# Nanobody substitutions against a bacterial PhnB-like domain-containing protein

The target is a PhnB-like domain-containing protein from bacteria.

Target sequence: MTVRITPHLAFNGTCRDAFAFYAEVLGGEITLMMTHGESPMTDQFPPEWADAVLHATLTLDRGEISGADAPPEIYAKPAGTTVTLTFDDRDEAERVFTALAKGGSIYLDFAETFWSKGFGMCTDRYDQHWMINTVGEM

Starting nanobody, numbered sequentially along the chain: QVQLQESGGGLVQPGGSLRLSCAASGSIASSDPVGWYRQAPGKQREPVAISDILGIIRYAEPVKGRFTISRDNAQNKVYLQMNSLKPEDTAVYYCWLYLIAGIGYSWGQGTQVTVSS

In silico complex, binder last:
């Protein structure tokens, strides 16, 4: 049996913009971007929701990130969970951390630690929480 | 803040074994990095074993295959099993813990390991 884990991120109407940003920063490919208006169930939603994202997928080298826009009455700022991105290359990890943190906030600034050549924690401008890690050596 | 206390050190002959224990005074999260480092007299501290933010375990080359780090989060303990000990392993051994929620390290007071015939 093979299990696959995919983070699913909730947004308050900003999912399309966020995924374009993630694709730019991470170099992955958006392999799915479906709106409510493109859904077979489009008549079950108010017309103003036609452009809201029903499901988006960003495909990376060794994984995927998914997301969607949550209705305003359901949306809450993400809390208590972080997505960890682990890089082999410290310079790439630092570039990604810096880009994700721009316009957001930094919990732990990117630096060498006892267990990582470079590690940081931030919240991006779309309120998603990230840990950026680099594979360490002893 | 969380306090750490090492135990299990002592005098042992070459080829012997010891199990070090590191007791934490409070809860440790399964994702909190933990590890051991050692310091011999007149030398710099050196890493021994690390369990990182993802739980990936790494060992310093001199101890690979001989030492094993483990943890028991229910009991708030970290262990270092040391087998096939050599005189070069003589040092004070310290456990450390990084508390992600508290943004900082905690260190133990150290336990002396002496490997001598």
């Amino acid at each position: 049996m093979t299990v696959r884990i995919t983070p699913h991120l909730a947004f308050n109407g900003t999912c399309r913009d966020a995924f374009a940003f993630y694709a730019e920063v991470l170099g992955g490919e958006i392999t799915l971007m479906m709106t409510h208006g493109e859904s077979p169930m489009t008549d079950q939603f108010p017309p103003e929701w036609a452009d809201a994202v029903l499901h988006a997928t960003l495909t990376l080298d060794r994984g995927e990130i998914s997301g969607a826009d949550a209705p305003p009455e359901i949306y809450a700022k993400p809390a208590g969970t972080t997505v960890t991105l682990t890089f082999d290359d410290r310079d790439e990890a630092e570039r990604v951390f810096t880009a994700l943190a721009k316009g957001g906030s930094i919990y732990l600034d990117f630096a060498e630690t006892f267990w990582s050549k470079g590690f940081g924690m931030c919240t991006d401008r779309y309120d998603q929480h990230w840990m950026i890690n680099t594979v360490g050596e002893m | 803040q969380v306090q750490l206390q090492e135990s299990g050190g002592g005098l042992v002959q070459p080829g012997g074994s010891l199990r070090l224990s590191c007791a934490a005074s409070g809860s440790i999260a399964s994702s909190d990095p933990v590890g051991w480092y050692r310091q011999a007299p007149g030398k710099q501290r050196e890493p021994v074993a690390i369990s990182d933010i993802l739980g990936i375990i790494r060992y310093a080359e001199p101890v690979k295959g001989r030492f094993t780090i483990s943890r028991d989060n229910a009991q708030n303990k970290v262990y270092l099993q040391m087998n096939s000990l050599k005189p070069e392993d003589t040092a004070v051994y310290y456990c450390w813990l990084y508390l992600i929620a508290g943004i900082g390290y905690s260190w133990g007071q150290g336990t002396q390991v002496t490997v001598s015939s």

None of these binders has been made or assayed, so all structures and effects on binding are predictions.

## Mutant 1: L54K/W96F

With L54K/W96F, the modelled interface deteriorates sharply, and no reliable pose emerges. In the starting nanobody, L54 in CDR2 rests against target T84, while W96 in CDR3 meets target F114 and W115. Either the added charge or the smaller ring could be responsible. The starting design is kept.

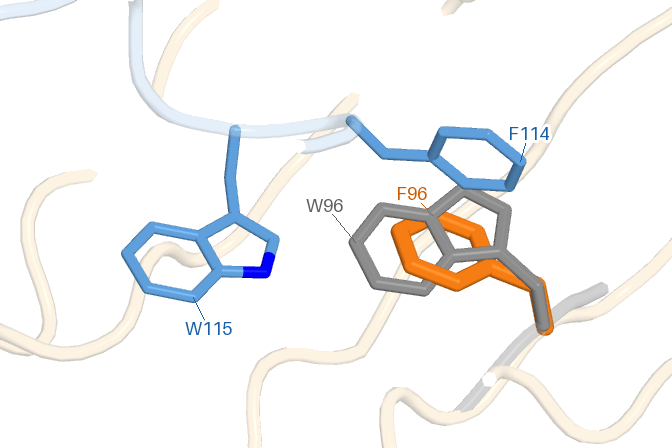
W96F laid onto the earlier pose near target F114 and W115, with the old side chain gray, the new one orange and target residues blue. These views use one predicted model apiece and draw its polar contacts as dashes; only those that persist from model to model count as bonds in the text.

## Mutant 2: P33I/D52I

P33I/D52I also causes a severe deterioration and is dropped. Binder P33 in CDR1 and D52 in CDR2 both lie against target W115. Isoleucine could suit an aromatic neighbor, but its branching may disturb the loop shapes that proline and aspartate support. The mutant's placement is too uncertain to tell.

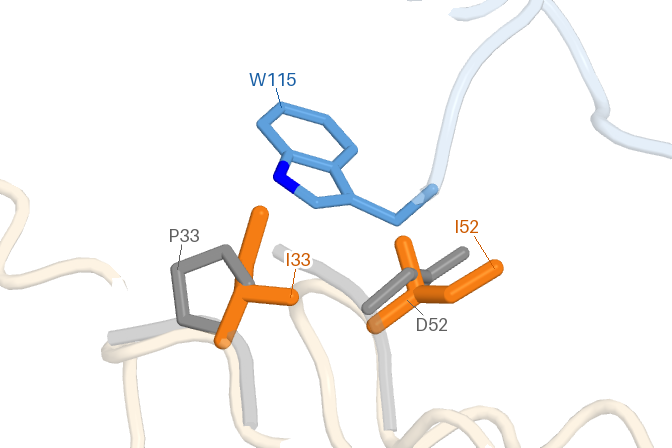
P33I and D52I laid onto the earlier pose, beside target W115.

## Mutant 3: I53T/Y105V

The modelled interface deteriorates badly under I53T/Y105V, leaving no dependable pose. Binder I53 in CDR2 touches target W115 and F119, and binder Y105 in CDR3 lies against target F114 and hydrogen-bonds to its backbone. Both replacements offer less nonpolar surface, and valine cannot make that bond. Neither is kept.

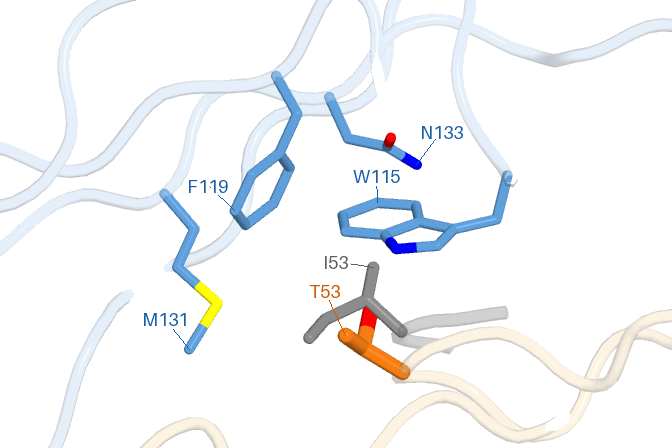
I53T laid onto the earlier pose, among target W115, F119, M131 and N133.

## Mutant 4: Y59E

Y59E leaves the modelled interface about as good as before. This CDR2 position only grazes target M138 with either side chain, which may explain the tolerance. Elsewhere, binder L54 leaves target T84, and binder I100 loses its backbone hydrogen bond to target Y107. The starting design remains the best design so far.

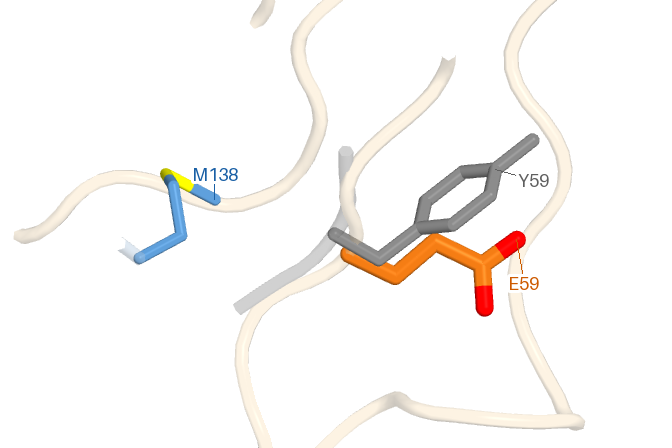
Y59E near target M138.

## Mutant 5: I50F/W96I

I50F/W96I improves the modelled interface and is carried forward. In CDR2, binder I50 touches target W115 and M138, and F50 additionally reaches F114 and E137. Binder position 96 gives up target W115 but retains F114. Shrinking one side chain may make room for the other's ring, although their effects cannot be separated.

Binder P33 and framework Y37 now meet target F114, and binder I53 reaches target N133. The gain comes despite losing the contact from binder L54 to target T84 and the hydrogen bonds from binder I100 to target Y107 and binder Y105 to target F114.

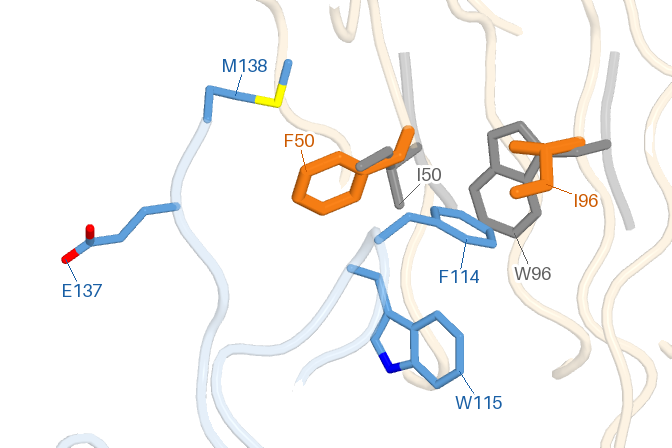
I50F and W96I with target F114, W115, E137 and M138.

## Mutant 6: L54N

The modelled interface improves again with L54N, which is retained. In the best design so far, binder L54 leans against T86 on a target strand, and asparagine turns this into a hydrogen bond. An amide plausibly suits the threonine's hydroxyl better than leucine does, enough to outweigh a lost backbone hydrogen bond from binder A101 to target Y107.

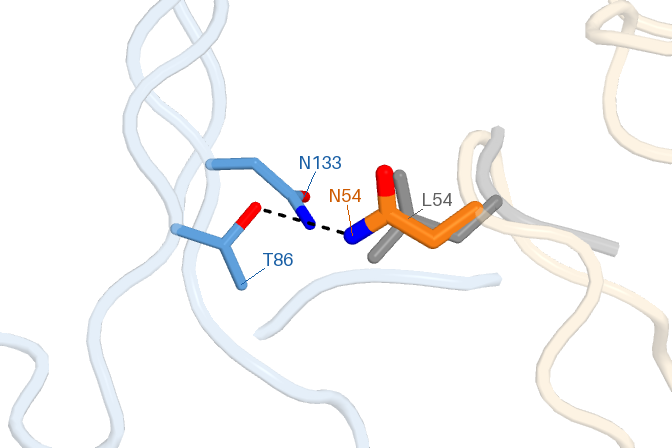
L54N beside target T86 and N133.

## Mutant 7: G35D/Y105D

G35D/Y105D brings a steep deterioration, with no credible pose, and is discarded. Binder G35 in CDR1 just brushes target F114, while binder Y105 sits against it. The substitutions remove an aromatic partner and put negative charges near a hydrophobic ring, where shedding water is likely to be costly.

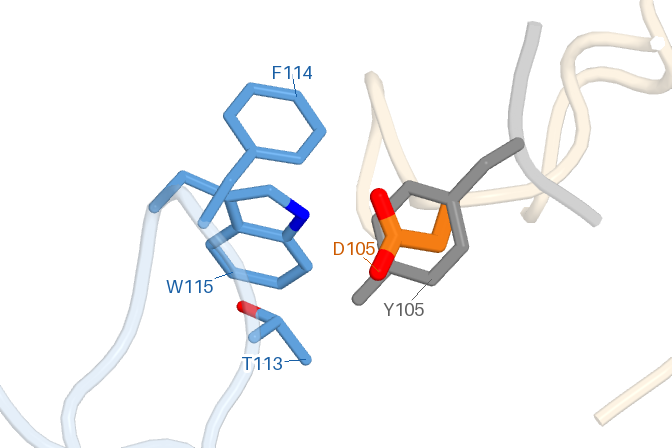
Y105D with target T113, F114 and W115.

## Mutant 8: Y98F/L99Q

With Y98F/L99Q in CDR3, the modelled interface improves, and both are kept. Binder Y98 touches target F114 and W115, whereas F98 extends to L108 and M121 as well. Binder Y105 also gains contact with target W115. Removing the hydroxyl probably lets ring 98 settle among nonpolar side chains. Position 99 has no lasting target contact before or after, though an indirect contribution is possible.

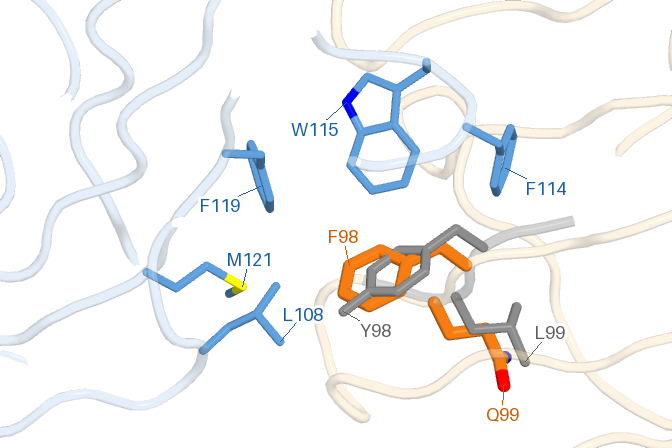
Y98F and L99Q with target L108, F114, W115, F119 and M121.

## Mutant 9: I57T/G102S

I57T/G102S improves the modelled interface and becomes the best design so far. Neither binder position, 57 in CDR2 or 102 in CDR3, touches the target consistently in either form, so the contacts do not explain the gain.

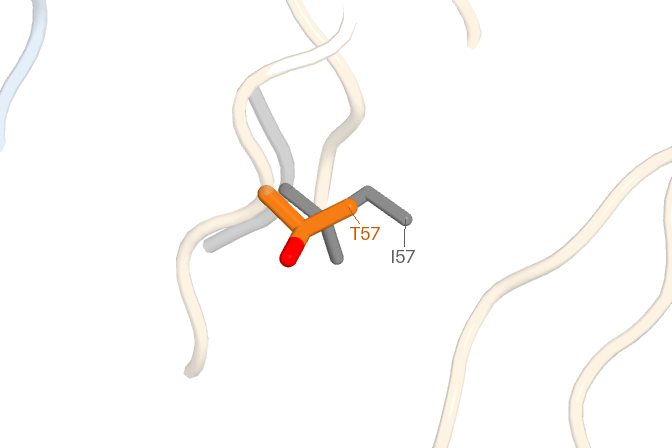
I57T, with no target residue close enough to be drawn.

## Mutant 10: P33V/I96Y

Under P33V/I96Y, the modelled interface deteriorates greatly and the pose becomes uncertain. Binder P33 meets target F114 and W115, and binder I96 meets F114. Valine loosens proline's constraint on the backbone, while tyrosine adds bulk and a hydroxyl where binder F50 may have left little room. The pair is set aside.

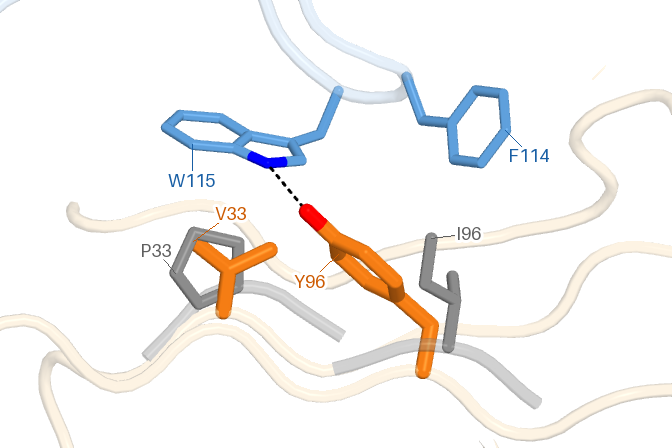
P33V and I96Y near target F114 and W115.

## Mutant 11: R58E/I96F

R58E/I96F makes the modelled interface deteriorate and is not kept. Binder position 58 in CDR2 still touches target M138, and position 96 still touches target F114, so the contacts leave the cause open. The new glutamate might be repelled by nearby target E137, or the new ring might crowd its neighbors.

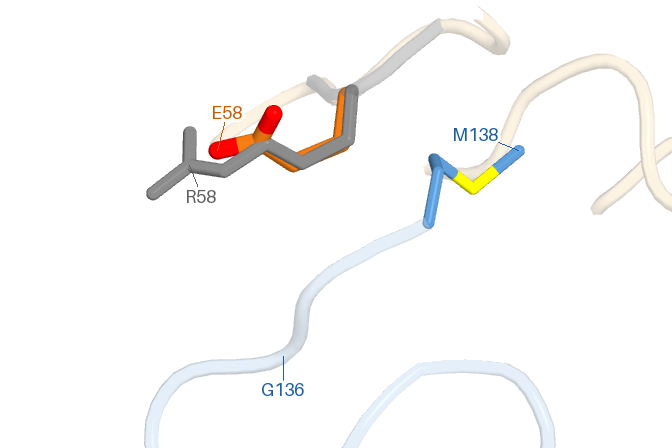
R58E beside target G136 and M138.

## Mutant 12: I100W/I103V

A large deterioration follows I100W/I103V in CDR3, and both are dropped. Binder I100 touches target M131, and tryptophan spreads onto F119 and M121 too. At binder position 103, valine keeps target Y107 and L108 but loses M121. The wider reach does not pay off, perhaps because the indole is too bulky or the valine too short.

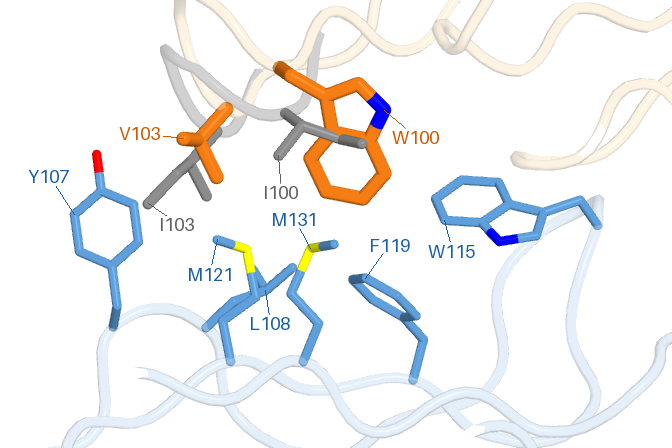
I100W and I103V with target Y107, L108, W115, F119, M121 and M131.

## Mutant 13: I53T/F98I

The modelled interface deteriorates heavily with I53T/F98I, which yields no trustworthy pose and is abandoned. In the best design so far, binder I53 meets target F119 and N133, and binder F98 spans target L108, F114, W115 and F119. Both substitutions likely thin the hydrophobic cover around target F119. I53T also appears in mutant 3, but never alone.

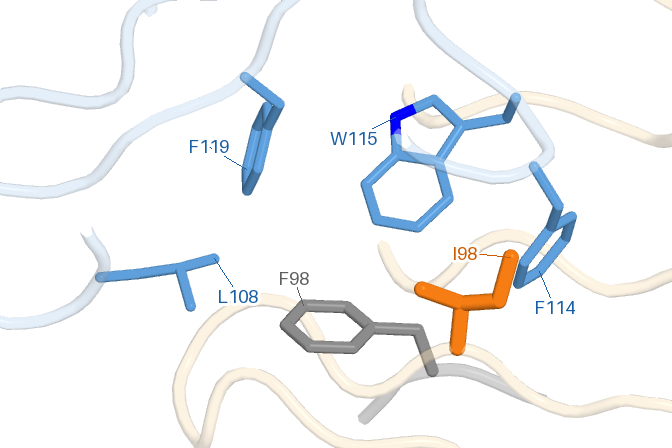
F98I laid onto the earlier pose, among target L108, F114, W115 and F119.

## Mutant 14: D52R/R58K

D52R/R58K produces a drastic deterioration without a reliable pose, and neither is retained. Binder D52 rests against target W115, and binder R58 against target M138. Lysine preserves the charge at 58, whereas arginine at 52 reverses the charge and adds length. That makes D52R the likelier cause, though it is not isolated.

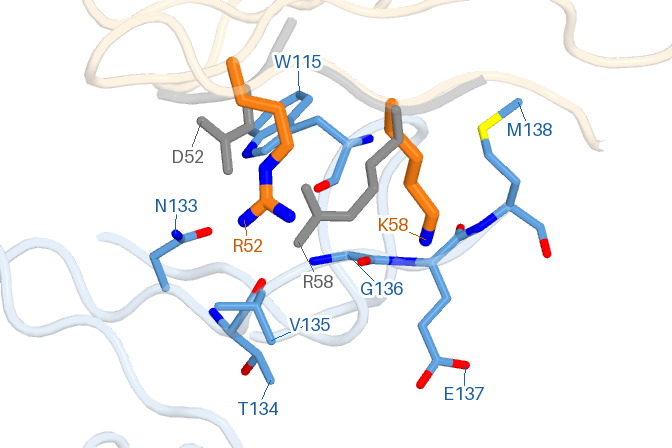
D52R and R58K laid onto the earlier pose, near target W115 and N133 through M138.

## Mutant 15: P33W/I53M

With P33W/I53M, the modelled interface again deteriorates severely, and the nanobody cannot be placed with confidence. Tryptophan may be too large for the space binder P33 occupies against target F114 and W115. Flexible methionine may also fit target F119 and N133 less snugly than binder I53 does. Both are discarded.

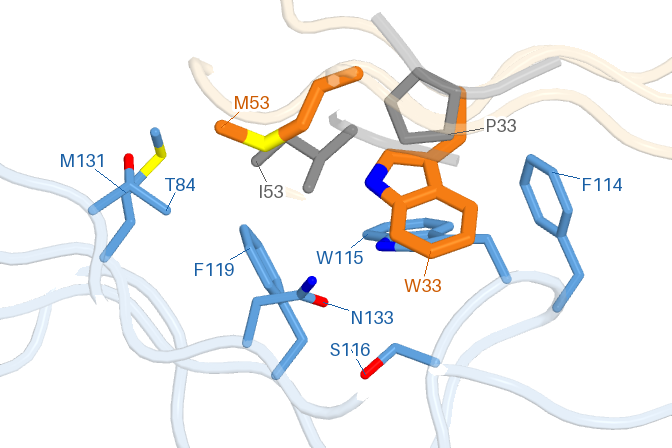
P33W and I53M laid onto the earlier pose, with target residues including F114, W115, F119 and N133.

## Mutant 16: F98Y/I103D

The modelled interface deteriorates with F98Y/I103D, so the best design so far stands. Restoring binder Y98 keeps target F114 and W115 but gives up L108 and F119. Binder D103 retains target L108 while losing Y107 and M121. Both add polarity against a largely nonpolar surface, and the narrower reach of Y98 agrees with mutant 8.

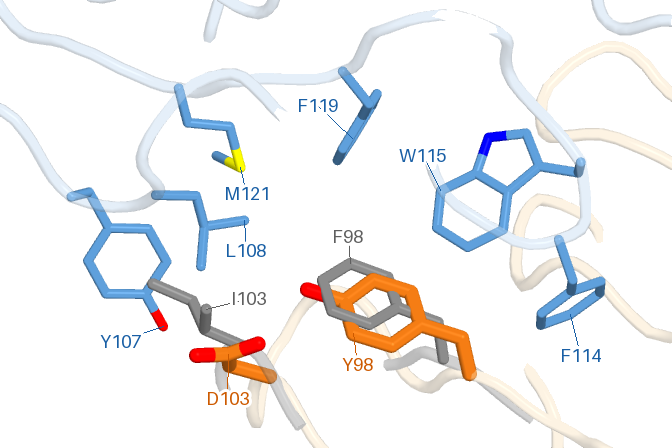
F98Y and I103D with target Y107, L108, F114, W115, F119 and M121.

## Mutant 17: G35R/F50Y

G35R/F50Y leads to a major deterioration and is dropped. Where binder G35 only skims target F114, arginine presses against it and hydrogen-bonds to its backbone. Binder Y50 keeps target W115 and M138 and gains E137, including a hydrogen bond to its backbone, but loses F114 and G136. Binder Y37 also leaves target F114. The new bonds apparently cannot make up for disturbed aromatic packing.

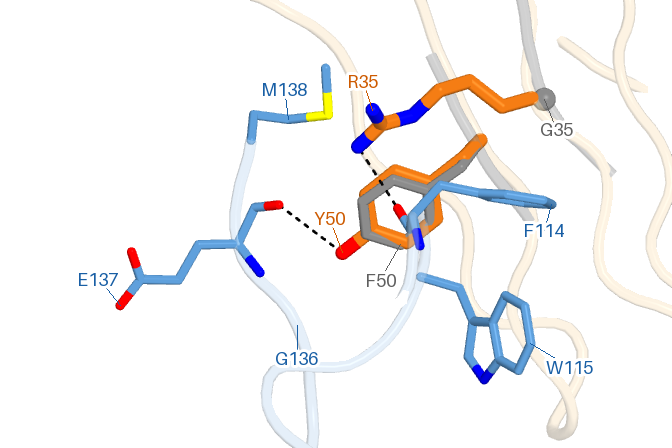
G35R and F50Y with target F114, W115, G136, E137 and M138.

## The best design and what the target favors

Mutant 9 is the best design overall, carrying I50F/L54N/I57T/W96I/Y98F/L99Q/G102S. Its modelled interface is greatly improved over the start and is predicted with confidence.

Final sequence: QVQLQESGGGLVQPGGSLRLSCAASGSIASSDPVGWYRQAPGKQREPVAFSDINGITRYAEPVKGRFTISRDNAQNKVYLQMNSLKPEDTAVYYCILFQIASIGYSWGQGTQVTVSS

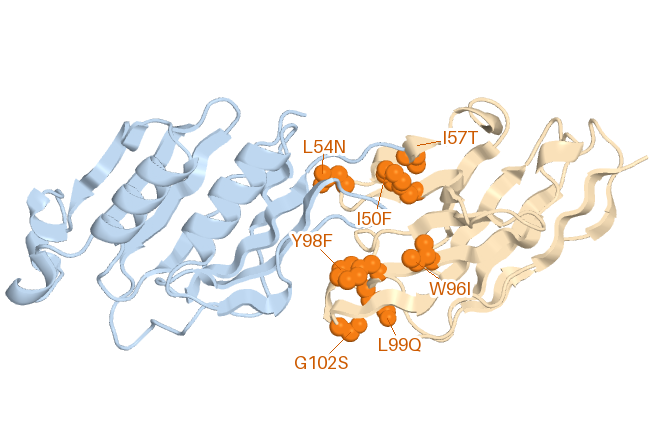
The whole final complex, with the target pale blue, the binder pale orange and side chains that differ from the start as orange spheres.

The predictions favor close, mostly nonpolar packing around target loop residues F114 and W115. Phenylalanines at binder positions 50 and 98, together with P33 and Y105, meet both rings. Binder Y37 and a compact I96 add to the cover of F114, and a short D52 sits against W115.

On the target's strands, isoleucines appear to suit binder position 53 against F119 and N133, position 100 against M131, and position 103 against Y107, L108 and M121. Binder N54 supplies a hydrogen bond to target T86, the only gain traced to a single substitution. Binder P47, F50 and R58 flank target M138.

The predictions disfavor charged side chains at binder positions 35, 103 and 105, tyrosine at 50 or 98, replacement of P33 or D52, and aromatic bulk at 100 or, alongside F50, at 96. These cautions come from paired substitutions, so each is tentative. Extra contacts or hydrogen bonds are not expected to help if they disrupt the hydrophobic fit.